Nanobody variants against the toxin HicA

The target was the toxin HicA from the Patescibacteria group: MGTKHKLFGSLTLFEALMKLGFSTDEHQKGSHVKLYPPKSHKIPKGVMPFQIVQIGKKQFDRHECSRYISELVQKGFDRKKIKEAIEQCK

The starting nanobody, numbered sequentially like the target, was: EVQLVESGGGLVQPGRSLTLSCAASGSTSRLDVDGWYRQAPGKQRELVAAILRDNARYADSVKGRFTISRDNAKNSIYLQMNSLRPEDTALYYCARKEFRRLGAIYWGQGTQVTVSS

Predicted starting complex, target first:
């Protein structure tokens, strides 16, 4: 009973983050972009208040996908809701 | 504020090709997610292809046959459709999701593609 159908890429992650209320107001260059959670979302103390996303990956590997989910959980997002948002953007 | 106009639809035989074009007007960001969606009568609208910069994603039913591309200089989005099948028959919509304006999605009026066997 594996979780192998949980892999996702940059586009799916970007769309999922839009559903979770992330945004940016600035033009960004390069392969990595900085996205901010909604202002109403409280970030735990000592946690980075933005999510960095690599653009251009057709699919992240298993470790990368797990890391993104873990980073979002550290920011106070519910793991189940993160996974639901990702699945809705496939 | 953003206007999208599709073109290039038509009636074609199975196995042939079409190129759909979407002319966008208004300001744009390189973080916008552009896409093509389609809706057949009586069915829900479904994603066909989406693109963010150079990264594209395709519905399983069109992988290997369709290619989305974007020309930033012309503010235009394209869908090259090869090896067309009757089940590709639908009204095709261009869409732009603006990341800078959370939740803003702009749609075109649609262009009809009919693949007749």
């Amino acid at each position: 009973m594996g979780t192998k159908h949980k892999l996702f890429g940059s586009l799916t992650l970007f769309e999922a983050l839009m559903k979770l209320g992330f945004s940016t107001d600035e033009h960004q260059k390069g392969s990595h972009v900085k996205l901010y959670p909604p202002k109403s979302h409280k970030i735990p103390k000592g946690v980075m208040p933005f999510q960095i996303v690599q653009i251009g990956k057709k699919q992240f590997d298993r470790h990368e996908c797990s890391r993104y989910i873990s980073e979002l959980v550290q920011k106070g997002f519910d793991r189940k809701k993160i996974k639901e948002a990702i699945e809705q953007c496939k | 504020e953003v206007q999208l106009v599709e073109s290039g639809g038509g009636l074609v035989q199975p196995g042939r090709s079409l190129t759909l074009s979407c002319a966008a007007s208004g300001s744009t960001s390189r973080l916008d997610v552009d896409g093509w969606y389609r809706q057949a009568p009586g069915k829900q609208r479904e994603l066909v292809a989406a693109i963010l910069r150079d990264n594209a994603r395709y519905a399983d039913s069109v992988k290997g046959r369709f290619t989305i591309s974007r020309d930033n200089a012309k503010n235009s989005i394209y869908l090259q459709m090869n090896s067309l099948r009757p089940e590709d028959t639908a009204l095709y919509y261009c869409a732009r999701k603006e990341f800078r304006r959370l939740g803003a999605i702009y749609w075109g009026q649609g262009t009809q593609v009919t693949v007749s066997s």

All structures were computed, as was each verdict on whether a change strengthened, weakened or maintained binding; nothing was measured.

1. We began with L102D in the nanobody's CDR3, where the leucine rested against M18 and G21 of the target. Predicted binding was essentially unchanged, and the starting design stayed in place. The aspartate made no lasting contact, while the binder's R101 came up against the like-charged target K39. The leucine's contacts apparently counted for little in this setting.

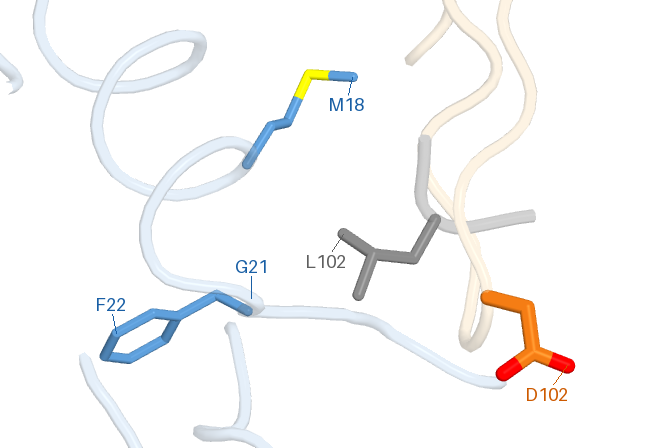
L102D is shown with the old side chain in gray, the new one in orange and target residues M18, G21 and F22 in blue. Only one of the repeated predictions is pictured each time, with dashes for its possible hydrogen bonds; the discussion ignores those that don't recur across predictions.

2. Over in CDR2, L52I altered a leucine that touched three hydrophobic target residues, L11, F14 and I55. This variant scored below the starting design and was set aside. It gave no reliable bound structure, so its contacts could not be read. Isoleucine is as large as leucine but branches nearer the backbone, which suggested that shape mattered on this patch.

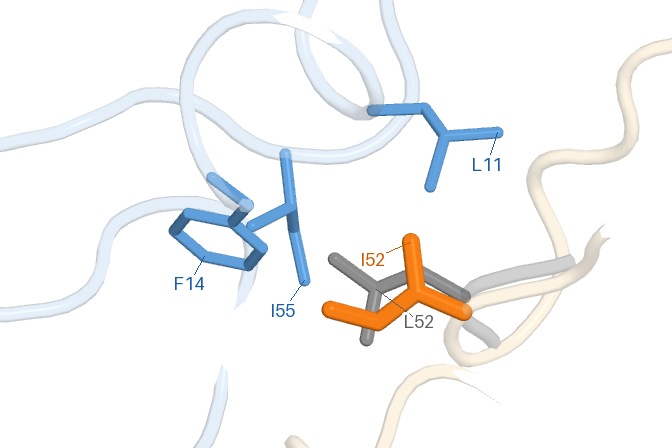
L52I is shown with target residues L11, F14 and I55.

3. F99W enlarged a CDR3 ring that lay against target F14, M18, F22, S23, T24 and L35. The change was predicted to diminish binding. The nanobody could not be placed on the target with confidence, and one possible reason was a lack of room for tryptophan's double ring.

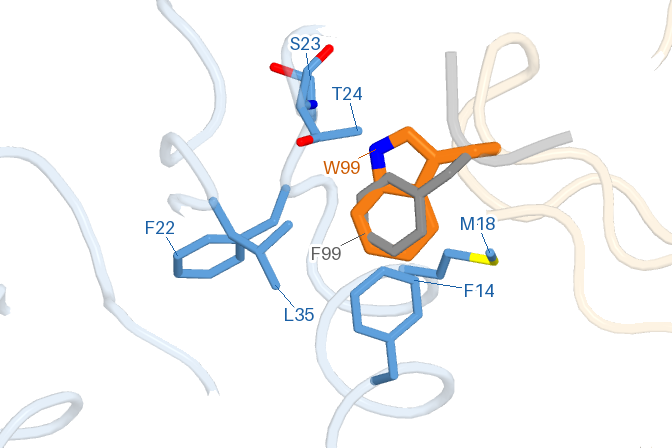
F99W appears among target residues F14, M18, F22, S23, T24 and L35.

4. With I51F we returned to CDR2, at an isoleucine that only grazed target L11. Predicted binding was reduced, and no trustworthy model of the complex emerged. This position usually faces a nanobody's own core, so the larger ring may have disturbed the support beneath the loop.

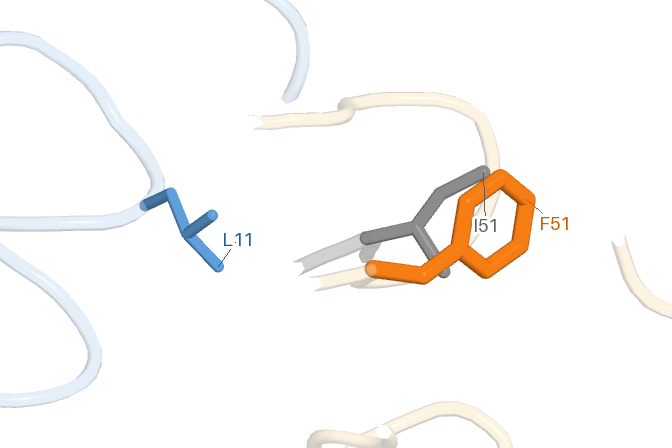
I51F is drawn beside target L11.

5. L52F put an aromatic ring in place of the leucine that met target L11, F14 and I55. It scored below the starting design, and its bound arrangement was uncertain. Since neither a differently branched side chain nor a larger one had matched leucine, hydrophobic character alone seemed insufficient here.

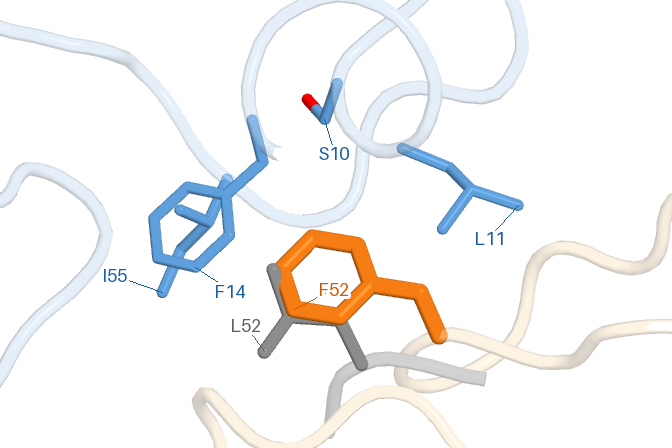
L52F is shown with target residues S10, L11, F14 and I55.

6. F99S exchanged the CDR3 phenylalanine, which touched target F14, M18, F22, S23, T24 and L35, for a small polar residue. Predicted binding was greatly improved, and this became the best design so far. Serine still touched F14, M18 and T24, and the position now formed hydrogen bonds with T24, including one between the two backbones. The binder's L31 also gained contact with target T24 and V33, while its L102 left target G21. A small residue probably let CDR3 come close enough to pair with the target loop, an approach that phenylalanine or tryptophan would obstruct.

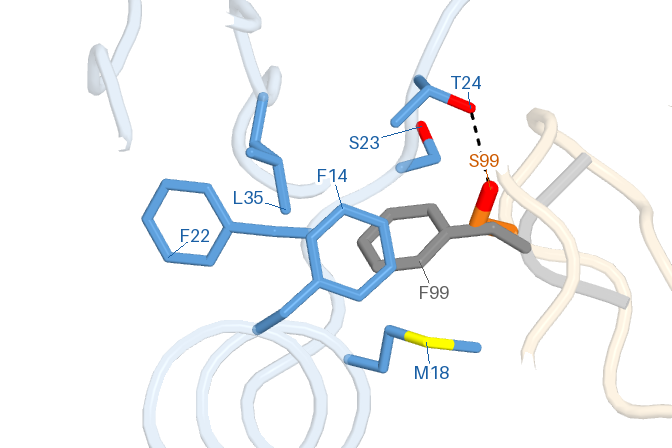
F99S appears among target residues F14, M18, F22, S23, T24 and L35.

7. On the design carrying F99S, L102M replaced a leucine that now had no persistent target contact. The two designs scored about the same, so leucine stayed. Methionine reached target G21, and other contacts shifted in both directions: the binder's V33 gained target M18, for example, while its S99 lost it. These small gains and losses may have cancelled out.

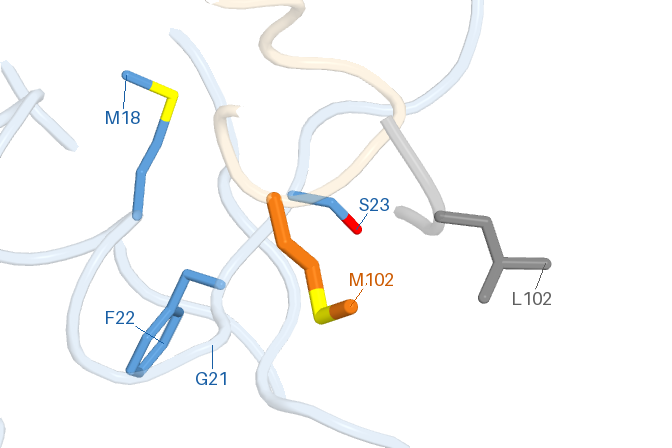
L102M is shown with target residues M18, G21, F22 and S23, with the old binder superimposed on the new pose.

8. A56T added bulk and a hydroxyl to a CDR2 alanine that lay just within reach of target L11. Predicted binding held steady, and the change was not kept. Threonine was just as peripheral, which probably explained the tolerance. Nearby, the binder's N55 gained a hydrogen bond to the backbone of target G56, and its L52 lost contact with target I55.

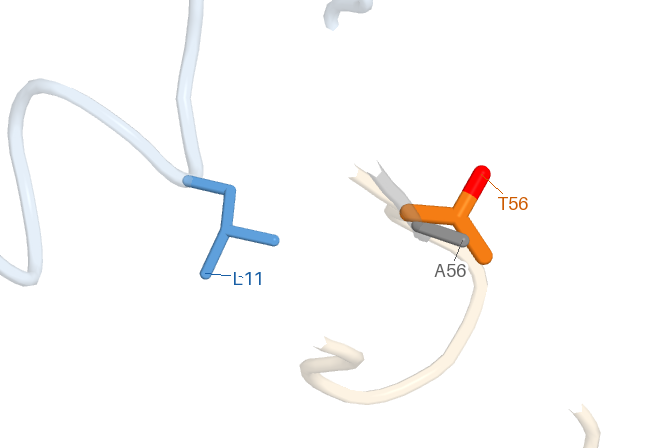
A56T is drawn beside target L11.

9. In CDR1, L31Y changed a leucine nestled against F14, T24 and V33 of the target. The variant scored below the best design so far. Tyrosine kept target F14 and V33, traded T24 for Q28, and hydrogen-bonded to the backbone of G30, while the binder's R53 lost its own bond to that glycine. The longer side chain may have fitted this spot less well, at a cost that even a new salt bridge from binder R100 to target E26 did not cover.

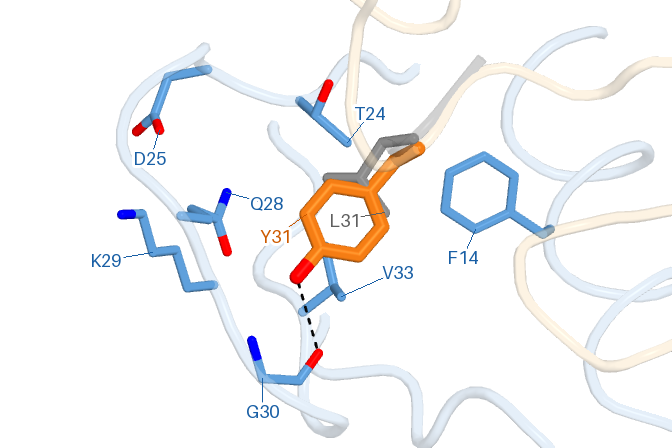
L31Y is shown with target residues F14, T24, D25, Q28, K29, G30 and V33.

10. N55D placed a negative charge on a CDR2 residue that leaned on target G56. Predicted binding was reduced. Aspartate kept that contact, and the binder's R53 gained a hydrogen bond to the backbone of target Q28, so the contacts did not explain the decline.

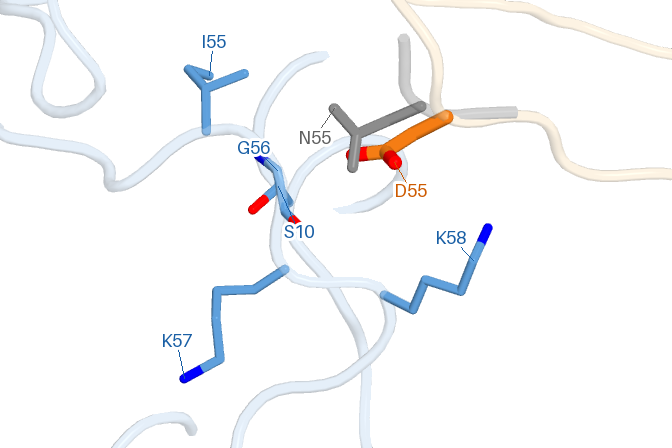
N55D appears with target residues S10, I55, G56, K57 and K58.

11. L31D put a short, charged side chain where the CDR1 leucine met target F14, T24 and V33. This was predicted to diminish binding sharply. Aspartate lost all three contacts and touched only target Q28. Taken with the tyrosine result, this suggested that the largely nonpolar spot suited a medium-sized hydrophobic residue and was a poor home for a carboxylate.

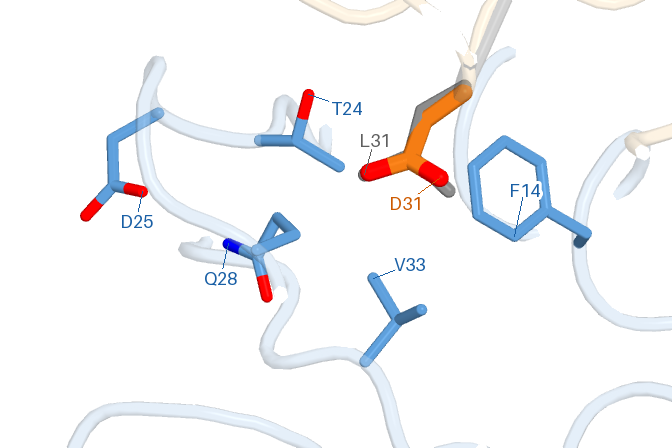
L31D is shown with target residues F14, T24, D25, Q28 and V33.

12. E98D shortened, by one carbon, a CDR3 glutamate that merely brushed target M18. It scored below the best design so far. Aspartate had no stable contact with the target, although the binder's L102 regained target G21. So little was lost at the interface that the cause remained unclear; perhaps glutamate helped CDR3 hold its shape.

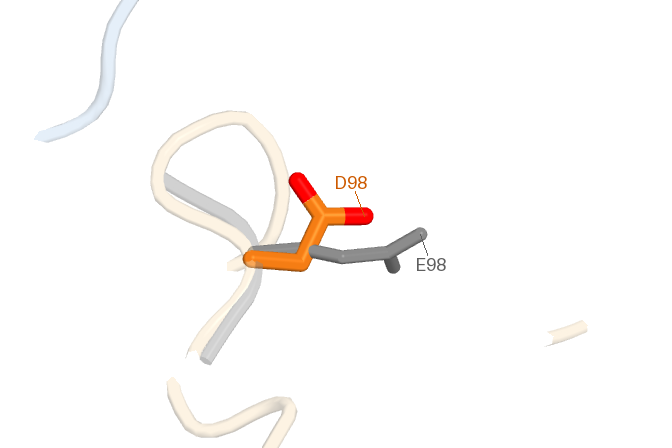
E98D is shown with no target residue near enough to be drawn.

13. V33T concerned the nanobody's own V33, in CDR1, which sat against target L11, F14 and E15. Predicted binding fell steeply. Threonine retained only E15, and the binder's R57 no longer rested on target C89. Valine and threonine have nearly the same shape, so the likely cost was a hydroxyl where a methyl group had faced a hydrophobic surface.

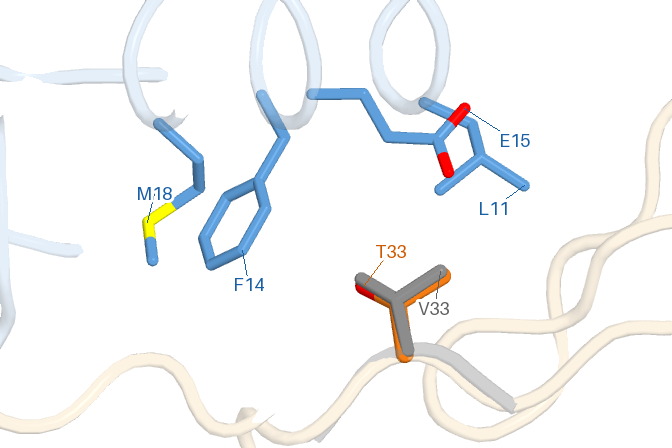
The binder's V33T appears with target residues L11, F14, E15 and M18.

14. R57Y replaced a CDR2 arginine that touched target L11 and C89, formed a salt bridge with E15, and hydrogen-bonded to the backbones of C89 and K90. The variant scored far below the best design so far. Tyrosine kept L11 and found the backbone of target G56, but the salt bridge and the bonds to the target's C-terminal end were gone. The binder's L31, L52 and S99 lost contacts too. A neutral, rigid ring presumably could not supply arginine's charge and multiple hydrogen bond donors.

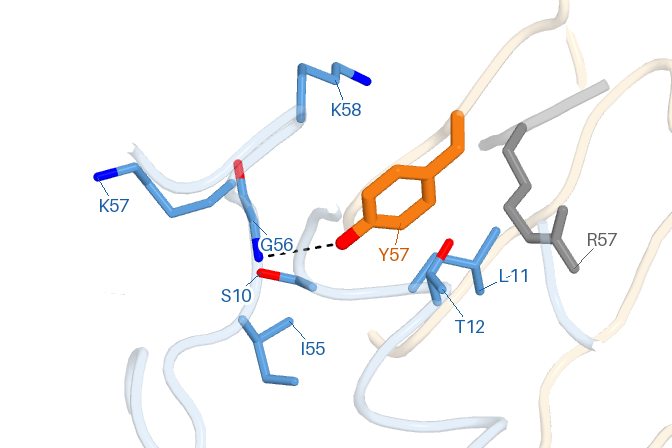
R57Y is shown with target residues S10, L11, T12, I55, G56, K57 and K58.

15. R53D reversed the charge of a CDR2 arginine that hydrogen-bonded to the backbone of target G30. The change was predicted to boost binding, making R53D+F99S the best design so far. Aspartate settled against target I55, while the binder's R30 now bonded to the backbones of target Q28 and G30 and lay along K29. Some packing by the binder's V33 and R57 was lost. Removing one arginine seemed to let another engage the same target loop, perhaps helped by less crowding of positive charge.

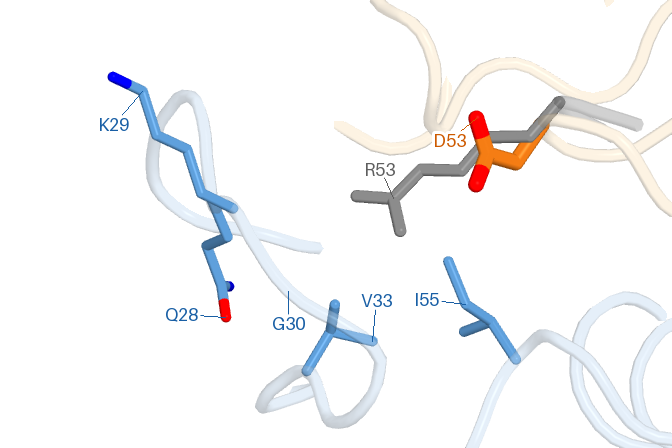
R53D appears with target residues Q28, K29, G30, V33 and I55.

16. R30D applied the same reversal to that design in CDR1, at the arginine contacting target Q28, K29 and G30. Predicted binding was greatly reduced. Aspartate found no steady partner, the binder's L52 and D53 both lost target I55, and its A50 lost target L11. A carboxylate cannot donate hydrogen bonds to backbone carbonyls, and losing that attachment probably loosened the neighboring contacts.

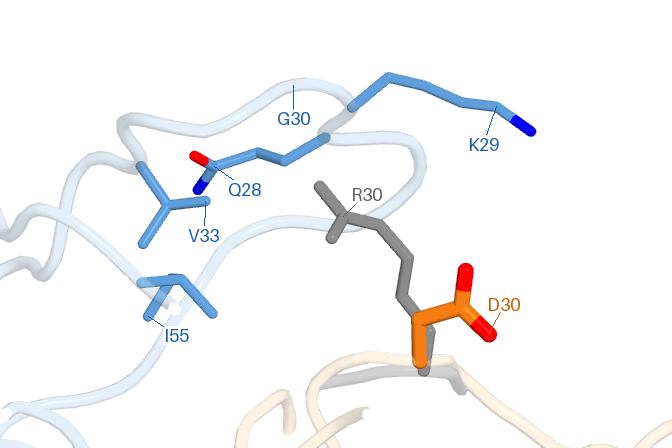
R30D is drawn with target residues Q28, K29, G30, V33 and I55.

17. I51T made the CDR2 isoleucine at the fringe of target L11 smaller and more polar. The variant scored roughly level with the best design so far and was not carried forward. Threonine likewise hardly met L11; the binder's R57 regained that residue, while its A56 lost a backbone hydrogen bond to target K58. Position 51 appeared to accept a smaller branched residue more readily than a bulky ring.

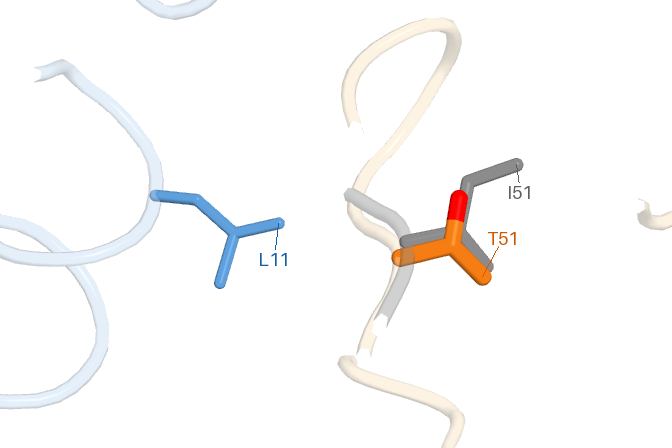
I51T is shown beside target L11.

18. R30Q substituted a neutral amide for the arginine that lay along target K29 and bonded to the Q28 and G30 backbones. It scored far below the best design so far. Glutamine only skimmed K29 and made neither hydrogen bond, and several CDR2 contacts disappeared. Because a neutral residue had also cost so much, the aspartate result was probably more than a matter of negative charge: the site seemed to need arginine's reach and its charged donor group.

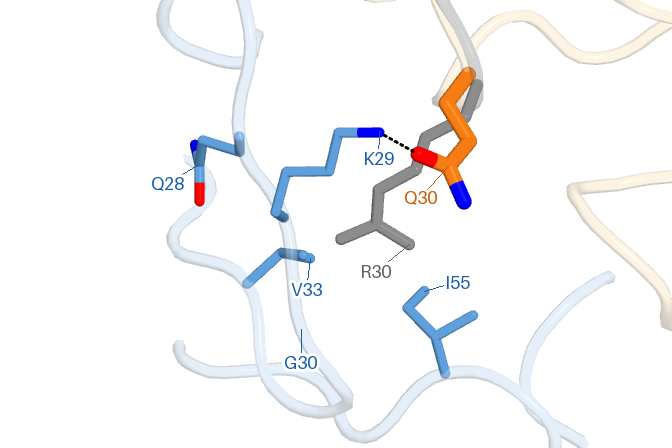
R30Q appears with target residues Q28, K29, G30, V33 and I55.

19. L102M was tried on R53D+F99S, in which the CDR3 leucine touched target G21. Predicted binding was improved, and the change was kept. Methionine touched the same glycine. Elsewhere, the binder's V33 gained target M18 and its R57 gained a hydrogen bond to target T12, while its S99 lost M18 and one of its bonds to T24. The local contact did not explain the gain. As this change had been neutral in variant 7, its benefit may have depended on the arrangement that came with R53D.

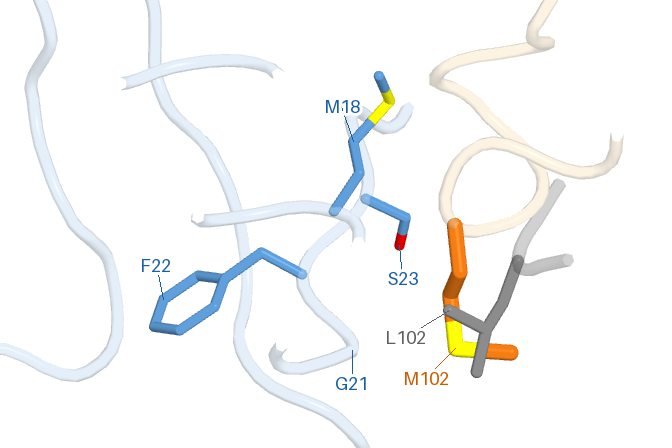
L102M is shown with target residues M18, G21, F22 and S23.

The best design overall was R53D+F99S+L102M, which scored far above the start and had a confidently predicted interface. Its sequence was: EVQLVESGGGLVQPGRSLTLSCAASGSTSRLDVDGWYRQAPGKQRELVAAILDDNARYADSVKGRFTISRDNAKNSIYLQMNSLRPEDTALYYCARKESRRMGAIYWGQGTQVTVSS

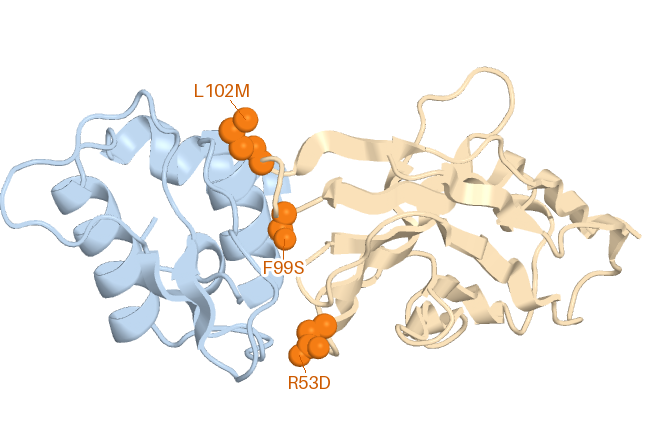
The whole final complex is shown with the target in pale blue, the binder in pale orange and the side chains that differ from the start as orange spheres.

So what did HicA want from a binder? The predictions favored closely fitting aliphatic side chains over the surface formed by target L11, F14, M18, V33 and I55. On the nanobody, these were leucine at 31, valine at 33 and leucine at 52.

Around that patch, they favored hydrogen bonds to the target's backbone. A small serine at binder position 99 paired with target T24, and arginine at 30 held the target loop from Q28 to G30 when position 53 was aspartate. Arginine at 57 reached target T12 and C89. The binder's K97 formed a salt bridge with target E15, though it was never varied. Methionine at 102 helped only in the design that already carried R53D, and positions 51 and 56 tolerated threonine without gain.

The predictions argued against aromatic rings at binder positions 31, 51, 52, 57 and 99, against aspartate at 31 or threonine at 33, and against giving up the arginine at 30 or 57. Even the conservative changes L52I, N55D and E98D reduced predicted binding, so chemical resemblance alone was a poor guide to what this interface would accept.